Replacements in a nanobody against bacteriohemerythrin

The nanobody covers a helical surface of bacteriohemerythrin from Anaerolineae, where a patch of aromatic side chains lies beside several acidic ones. All structures and binding effects described here are predicted by computation, and none has been measured.

Target sequence: MITWDDSMTTGVAEIDAQHKELIERYNAFAETLYSHTFMTLEAGELLDFLQFYAVWHFEREEECFHKYECPVAAANKEAHAEFIHKFGQFYEQWQTQGMKPELIRQTFAELGVWIANHIRKIDTELYPCYVAHSQQ

Starting nanobody: QVQLVEYGGGSVQAGGYLRLSCVASGSTDRIFMMGWYRQAPGKERELVASIFSYGGTIYADSVKGRFTISRDNAKNTVYLQMNSLKPEDTAVYYCAARIRGYPGKLYWGQGTQVTVSS

This is the structural model for those sequences.
Amino acid sequence: MITWDDSMTTGVAEIDAQHKELIERYNAFAETLYSHTFMTLEAGELLDFLQFYAVWHFEREEECFHKYECPVAAANKEAHAEFIHKFGQFYEQWQTQGMKPELIRQTFAELGVWIANHIRKIDTELYPCYVAHSQQ
Amino acid sequence: QVQLVEYGGGSVQAGGYLRLSCVASGSTDRIFMMGWYRQAPGKERELVASIFSYGGTIYADSVKGRFTISRDNAKNTVYLQMNSLKPEDTAVYYCAARIRGYPGKLYWGQGTQVTVSS
Repeated sequence: MITWDDSMTTGVAEIDAQHKELIERYNAFAETLYSHTFMTLEAGELLDFLQFYAVWHFEREEECFHKYECPVAAANKEAHAEFIHKFGQFYEQWQTQGMKPELIRQTFAELGVWIANHIRKIDTELYPCYVAHSQQ
Repeated sequence: QVQLVEYGGGSVQAGGYLRLSCVASGSTDRIFMMGWYRQAPGKERELVASIFSYGGTIYADSVKGRFTISRDNAKNTVYLQMNSLKPEDTAVYYCAARIRGYPGKLYWGQGTQVTVSS
């Protein structure tokens, strides 16, 4: 579970809203792991939405950083690719109904740690670059 | 596998409205999302609105409050009601469908032109 707090606020309304939605969708699937409903059709729909939303949000973020020629743009794109790869590994494990529930929970929790760390980095490493260019 | 056909494009004056529809056919049982993207000349294709099999929706900020996406599951059809149209909404509008699974595959329609004159 990821809890939103003020350290995740970038000050860019569109980005903050997208981050809150991403967290909400992550937490929705995480809840199925605690309630042991993670193999239902409804749980699968949460994962498919999370995949779609994460990809869409990453593309929006990457377009902005490329547009403003941020020095960290390439590293950010590689971090996004790493998340997508890890999500794919999780998705395959989730689809394999014989996998141990503890491994599924652990692998999904690692995605959550990544999400929280990524969001917080916007404030310290990426946000100043974005703000400096967005005032054109 | 999945075929998408758009209807309802055209030309209108600013402040007007249009309703687009998109009919999906073929292997539609695994579609988890249908939506609308648009591409203006010289710009990249962008998401306008999408609707998911469970009923949730996403809208681009530029269209919130003006556009509404809806779906008729029995007809495998998605609609986009576009109100309070602006010249900035001028683009080719594409229907899209995403299949469940990883990586999700996105299918595209042929596109329909929407032109909004001032």

Numbering is sequential along each chain, not by an antibody scheme. At the start, binder M33, L47, F52, I58 and R98 cover the aromatic patch of target F49, F52, Y53 and W56. Note that both chains have an F52. Binder F32, S53, Y54 and R100 meet the acidic target residues E45 and D48, while CDR3 reaches target Q51 and Y91. Each mutant is made from, and compared with, the best design so far, called the reference.

F32->A + S53->R + Y54->F, in CDR1 and CDR2, increases predicted affinity greatly. Binder R53 forms a salt bridge with target E45 where serine made a hydrogen bond, F54 adds contact with target L46, and A32 still rests against target D48. Binder R98 also gains a hydrogen bond to target Q51. Charge pairing and extra nonpolar contact may both help, though their effects cannot be separated. This mutant becomes the reference.

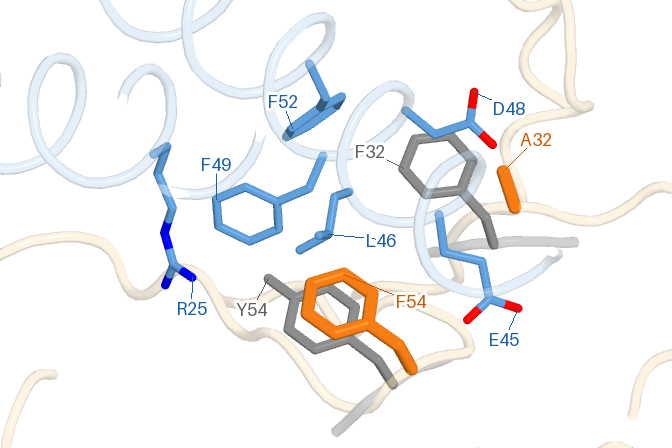
Y54->F and F32->A near target E45, L46, D48 and F49, with old side chains gray, new ones orange and target residues blue. Dashes in these pictures mark polar contacts in a single prediction; some don't hold up in repeat predictions, and the text doesn't count them.

Y102->L, in CDR3, is predicted to weaken binding. The tyrosine lies against target Q51, I84, F87, G88 and Y91 and hydrogen-bonds to the I84 backbone. Leucine loses I84 and G88, and binder G101 loses its backbone bond to target Q51. A shorter side chain without a hydroxyl probably cannot span this site.

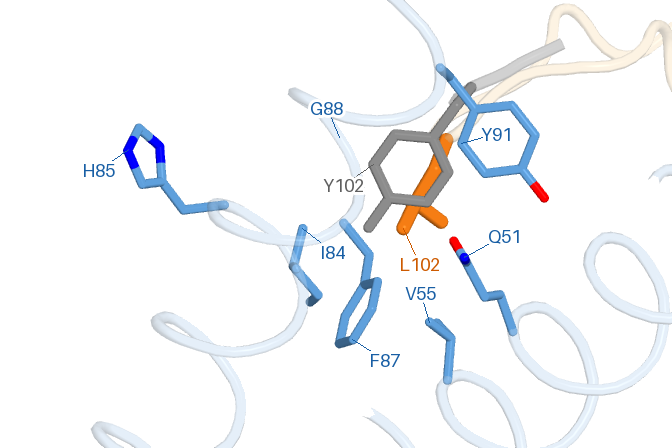
Y102->L among target Q51, I84, F87, G88 and Y91.

G56->Q, in CDR2, leaves predicted affinity about the same. Glycine only grazes target F49, whereas glutamine settles against it. There seems to be room for a side chain here, but the added contact brings no clear gain, and the reference keeps glycine.

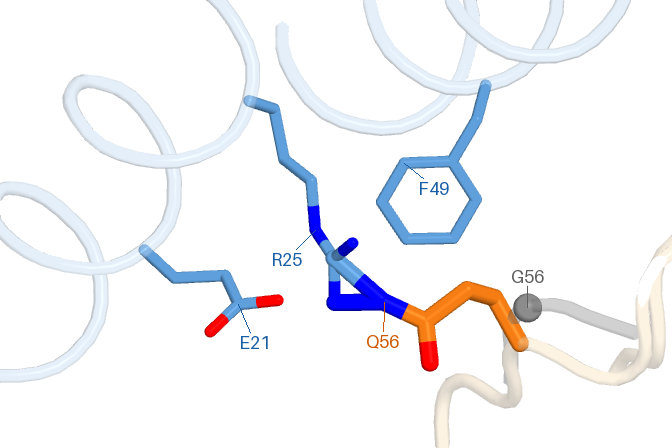
G56->Q beside target E21, R25 and F49.

With F52->R in CDR2, the nanobody is a far poorer predicted binder. Its phenylalanine sat against target D48, F49 and F52, and the mutant cannot be placed on the target with confidence. The likely cost is putting a charged group where a ring met other rings.

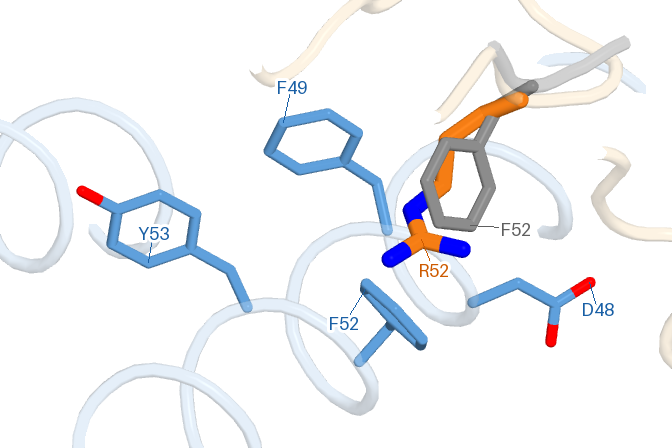
Binder F52->R, laid onto the reference pose, with target D48, F49, F52 and Y53.

F54->H + R98->Y + R100->L sharply decreases predicted affinity. In the reference, binder F54 contacts target E45, L46 and F49, binder R98 hydrogen-bonds to target Q51 and leans on target F52, and binder R100 forms a salt bridge with target D48. The mutant has no reliable pose. Removing positive CDR3 charges near an acidic surface may contribute, as may the more polar ring in CDR2.

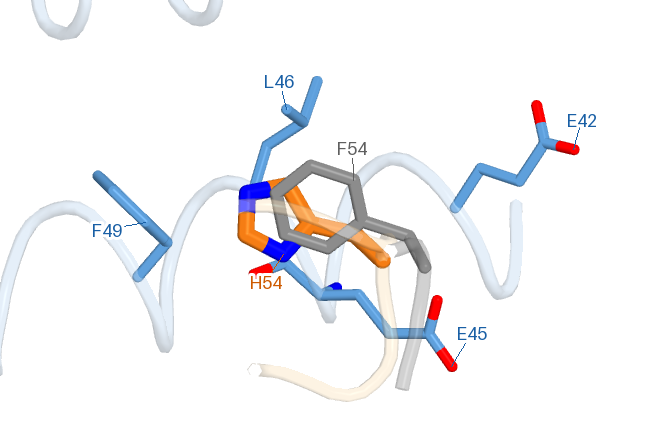
F54->H, laid onto the reference pose, with target E42, E45, L46 and F49.

L106->Y, in CDR3, is predicted to strengthen binding. Leucine had no stable contact with the target, and tyrosine just brushes target F52. Elsewhere, the backbone of binder G101 gains a hydrogen bond to target D48, while binder F52 loses contact with that residue. So light a touch hardly explains the gain, which may come from how the loop sits. Y106 is carried forward.

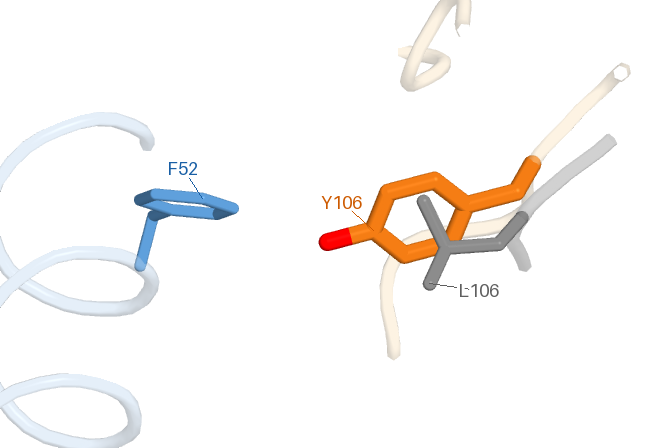
L106->Y next to target F52.

A32->S + R100->T is about level with the reference by the score. Binder S32 contacts target D48 as alanine did. T100 hydrogen-bonds to D48, where arginine in this reference only skims target L41, D48 and Y91. Binder R98 gains a salt bridge to D48 but leaves target F52. The gains and losses may cancel, and neither replacement is kept.

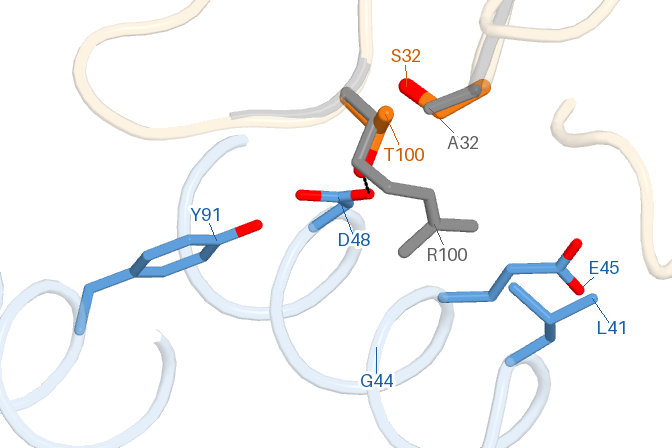
R100->T and A32->S near target L41, E45, D48 and Y91.

The mutant R53->D + T57->N + R100->N is expected to be a much weaker binder. The old residues touched the target only lightly: binder R53 at E45, T57 at F49, and R100 at L41, D48 and Y91. No dependable pose emerges. One plausible cause is repulsion between the new aspartate and target E45, but that replacement is not tested alone.

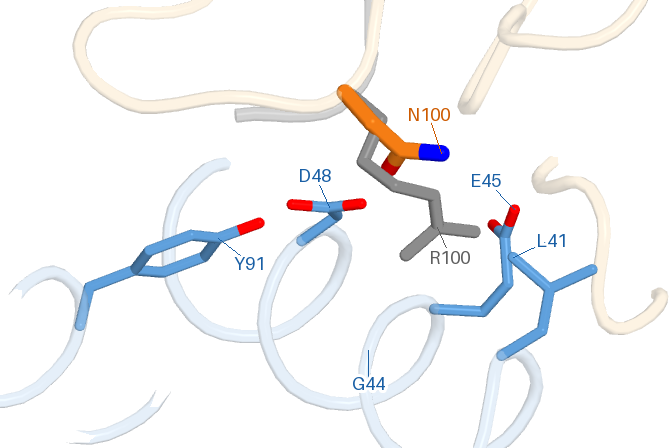
R100->N, laid onto the reference pose, with target L41, E45, D48 and Y91.

A32->M + F54->W is inferior by the score. Methionine reaches target E45 as well as D48, and tryptophan keeps target E45 while trading E42 for F49. Meanwhile binder R98 leaves target F52, and binder G101 loses its bond to target D48. Extra bulk in CDR1 and CDR2 may disturb the seating of CDR3.

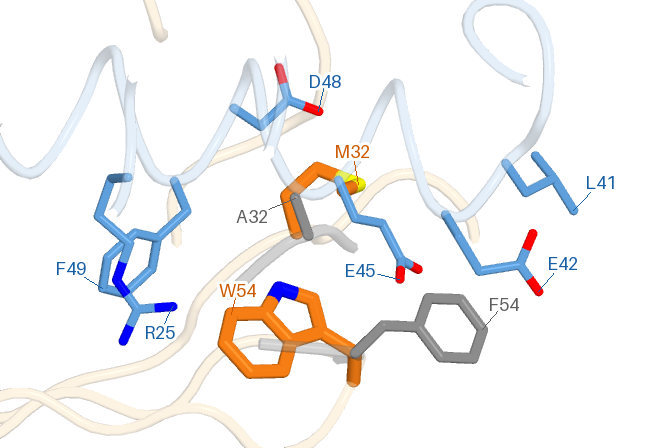
F54->W and A32->M near target E42, E45, D48 and F49.

With F54->L + Y106->V, predicted affinity decreases. Leucine retains the contacts with target E42 and E45, but valine loses the light touch on target F52. New contacts elsewhere, including a backbone hydrogen bond from binder T57 to target R25, do not compensate. Either lost ring could matter, and the contacts do not settle which.

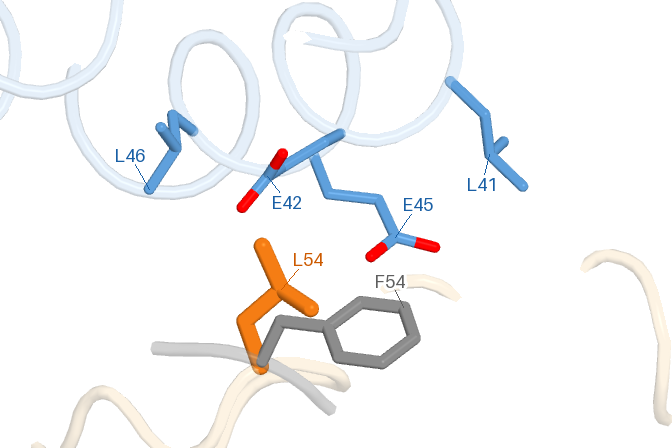
F54->L beside target L41, E42, E45 and L46.

G101->S, in CDR3, gives a poorer predicted binder. The glycine backbone hydrogen-bonds to target D48 and Y91, while serine loses these bonds and scarcely reaches Y91. Glycine allows backbone angles and close approaches that other residues resist, which this part of the loop probably needs.

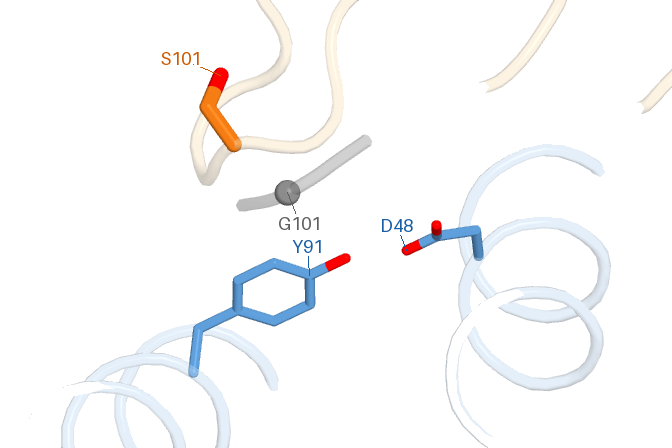
G101->S with target D48 and Y91.

F52->N in the binder is predicted to weaken binding severely. It removes the ring lying against target F49 and F52, and the mutant finds no trustworthy placement. Since neutral asparagine and charged arginine both fare badly, loss of the aromatic, nonpolar surface is a better explanation than charge alone.

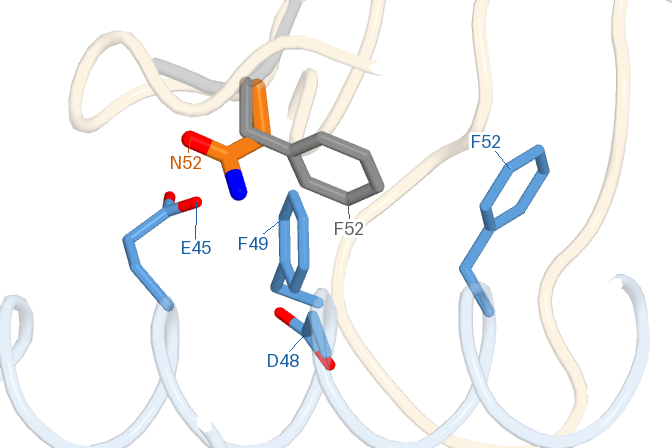
Binder F52->N, laid onto the reference pose, with target E45, D48, F49 and F52.

I31->V + G101->L + Y102->G is expected to make a weaker binder. Binder position 31 has no lasting target contact either way. L101 reaches target W94 but gives up the backbone bonds to target D48 and Y91, and G102 vacates the tyrosine's site. The CDR3 losses are the likely cause, in line with the single replacements at those positions.

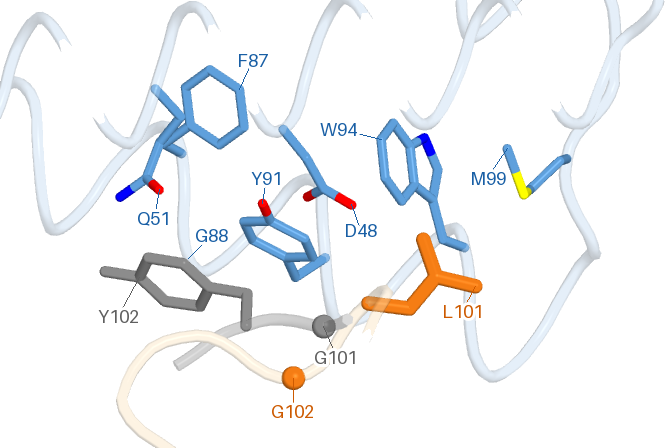
G101->L and Y102->G near target D48, Q51, F87, Y91 and W94.

G104->R, in CDR3, brings a large decrease in predicted affinity. Glycine makes only glancing contact with target Q51, and the mutant's pose is uncertain. Lost contact explains little here, so the loop may need glycine's flexibility or lack room for arginine.

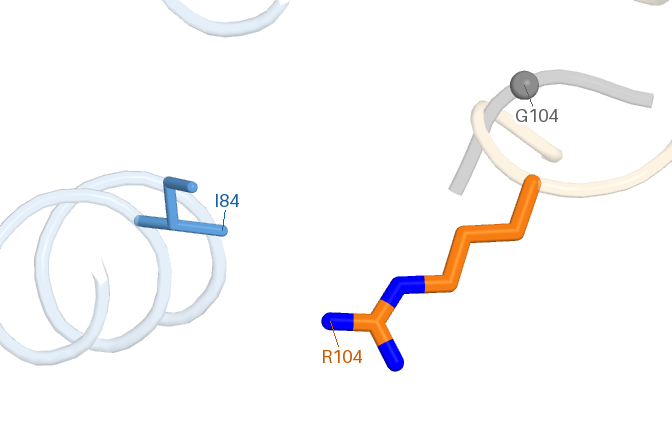
G104->R near target I84.

I58->N + Y102->R is far inferior by the score. Binder I58 spanned target F49, F52, Y53 and W56, while binder Y102 lay against target Q51, F87, G88 and Y91. No convincing complex is modelled. Both replacements put strongly polar groups where nonpolar surface met aromatic rings, so either could be responsible.

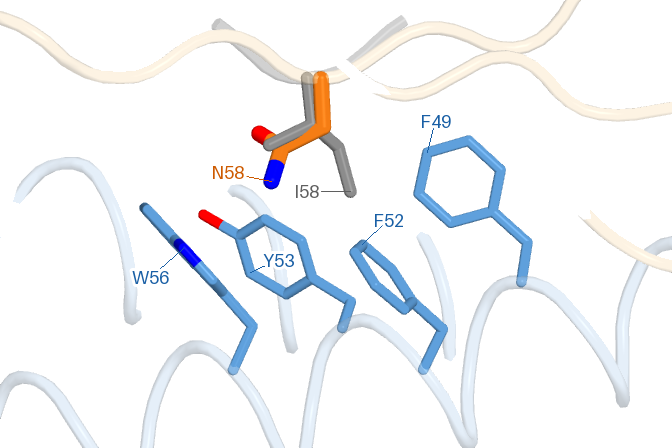
I58->N, laid onto the reference pose, with target F49, F52, Y53 and W56.

G56->S + I58->V, both in CDR2, yields a better predicted binder. Serine hydrogen-bonds to target R25 and rests on target F49, and valine keeps the aromatic partners of isoleucine. Binder S50 now meets target F52, and binder F52 adds target E45 and D48. The smaller valine may let the loop sit closer while serine secures its edge, but neither is tested alone. Both enter the reference.

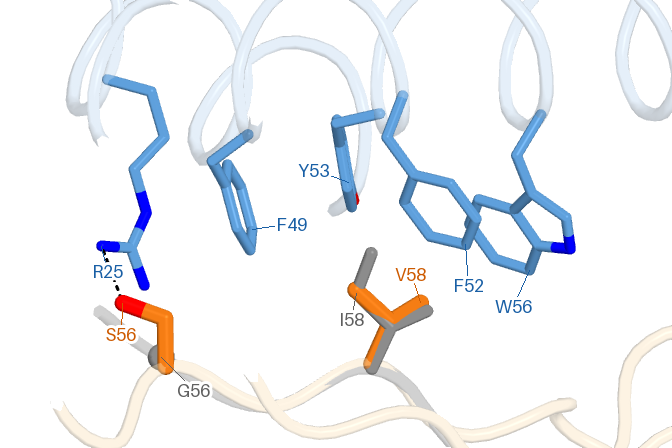
I58->V and G56->S with target R25, F49, F52, Y53 and W56.

A32->F + R53->S + V58->I, which restores the starting residues at these positions, is predicted to weaken binding greatly. F32 presses on target E45, D48 and F49, where alanine only grazed the acids. S53 hydrogen-bonds to target E45, as the R53 backbone did, and I58 has the same partners as valine. The contacts just gained by binder S50 and F52 disappear, suggesting that bulk at 32 or 58 holds CDR2 away. The lost positive charge may also count.

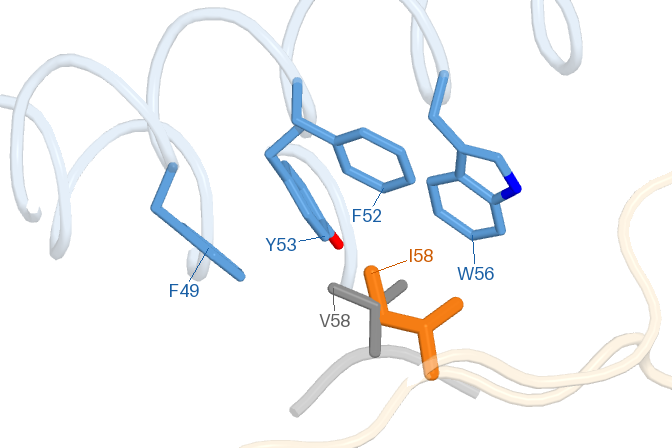
V58->I against target F49, F52, Y53 and W56.

With M33->F + Y102->F, the nanobody is expected to be a much weaker binder. F33, in CDR1, still contacts target F52, but binder S50 and R98 both lose that residue. F102 keeps the ring contacts of tyrosine but has no hydroxyl to bond to the target I84 backbone. Crowding around target F52 and the missing hydrogen bond are both plausible causes.

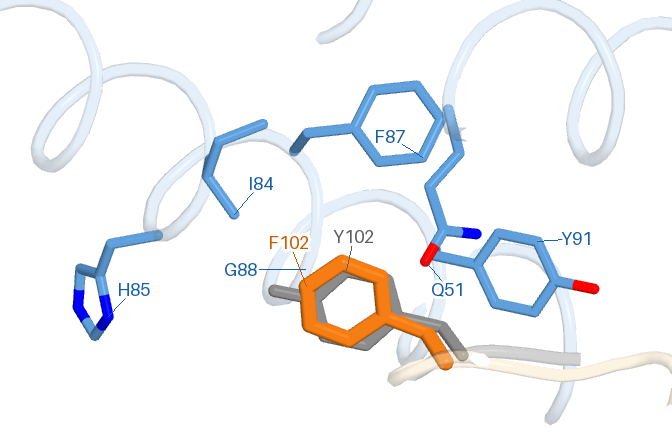
Y102->F among target Q51, I84, F87, G88 and Y91.

The best design overall is therefore the one carrying F32->A + S53->R + Y54->F + G56->S + I58->V + L106->Y. It is a far better predicted binder than the start, and its interface is modelled with confidence.

Final nanobody: QVQLVEYGGGSVQAGGYLRLSCVASGSTDRIAMMGWYRQAPGKERELVASIFRFGSTVYADSVKGRFTISRDNAKNTVYLQMNSLKPEDTAVYYCAARIRGYPGKYYWGQGTQVTVSS

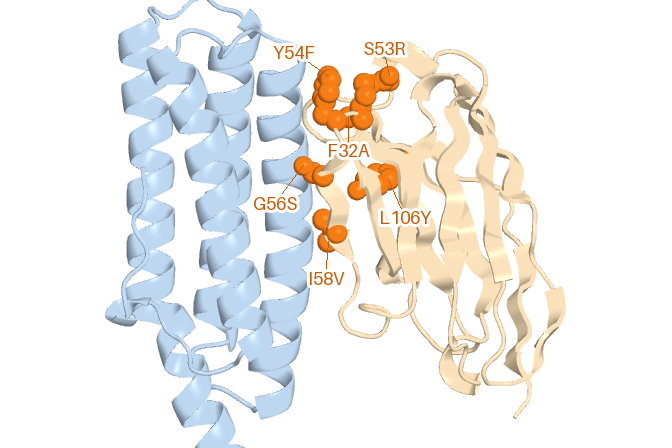
The whole final complex, with the target pale blue, the binder pale orange and side chains that differ from the start as orange spheres.

The predictions favor a close nonpolar cover over target F49, F52, Y53 and W56. Binder F52 and V58 supply it, supported by M33, L47, S50 and R98. Position 52 does best with its aromatic ring, and a compact hydrophobic residue at 58 works well together with a serine at 56 that reaches target R25. Along the acidic stretch of target E42, E45 and D48, the favored combination is a small residue at binder position 32, arginine at 53 and phenylalanine at 54, although the evidence comes only from grouped replacements.

In CDR3, the predictions favor glycine at 101 for backbone bonds to target D48 and Y91, and tyrosine at 102, with its ring against target F87 and Y91 and a hydrogen bond to the I84 backbone. They also prefer glycine at 104 and tyrosine at 106, despite little direct contact. They argue against polar or charged residues at binder position 52 and against replacing those glycines or shortening Y102. Less certainly, they also disfavor a polar residue at 58, an acid at 53, and large side chains at 32 or an aromatic ring at 33.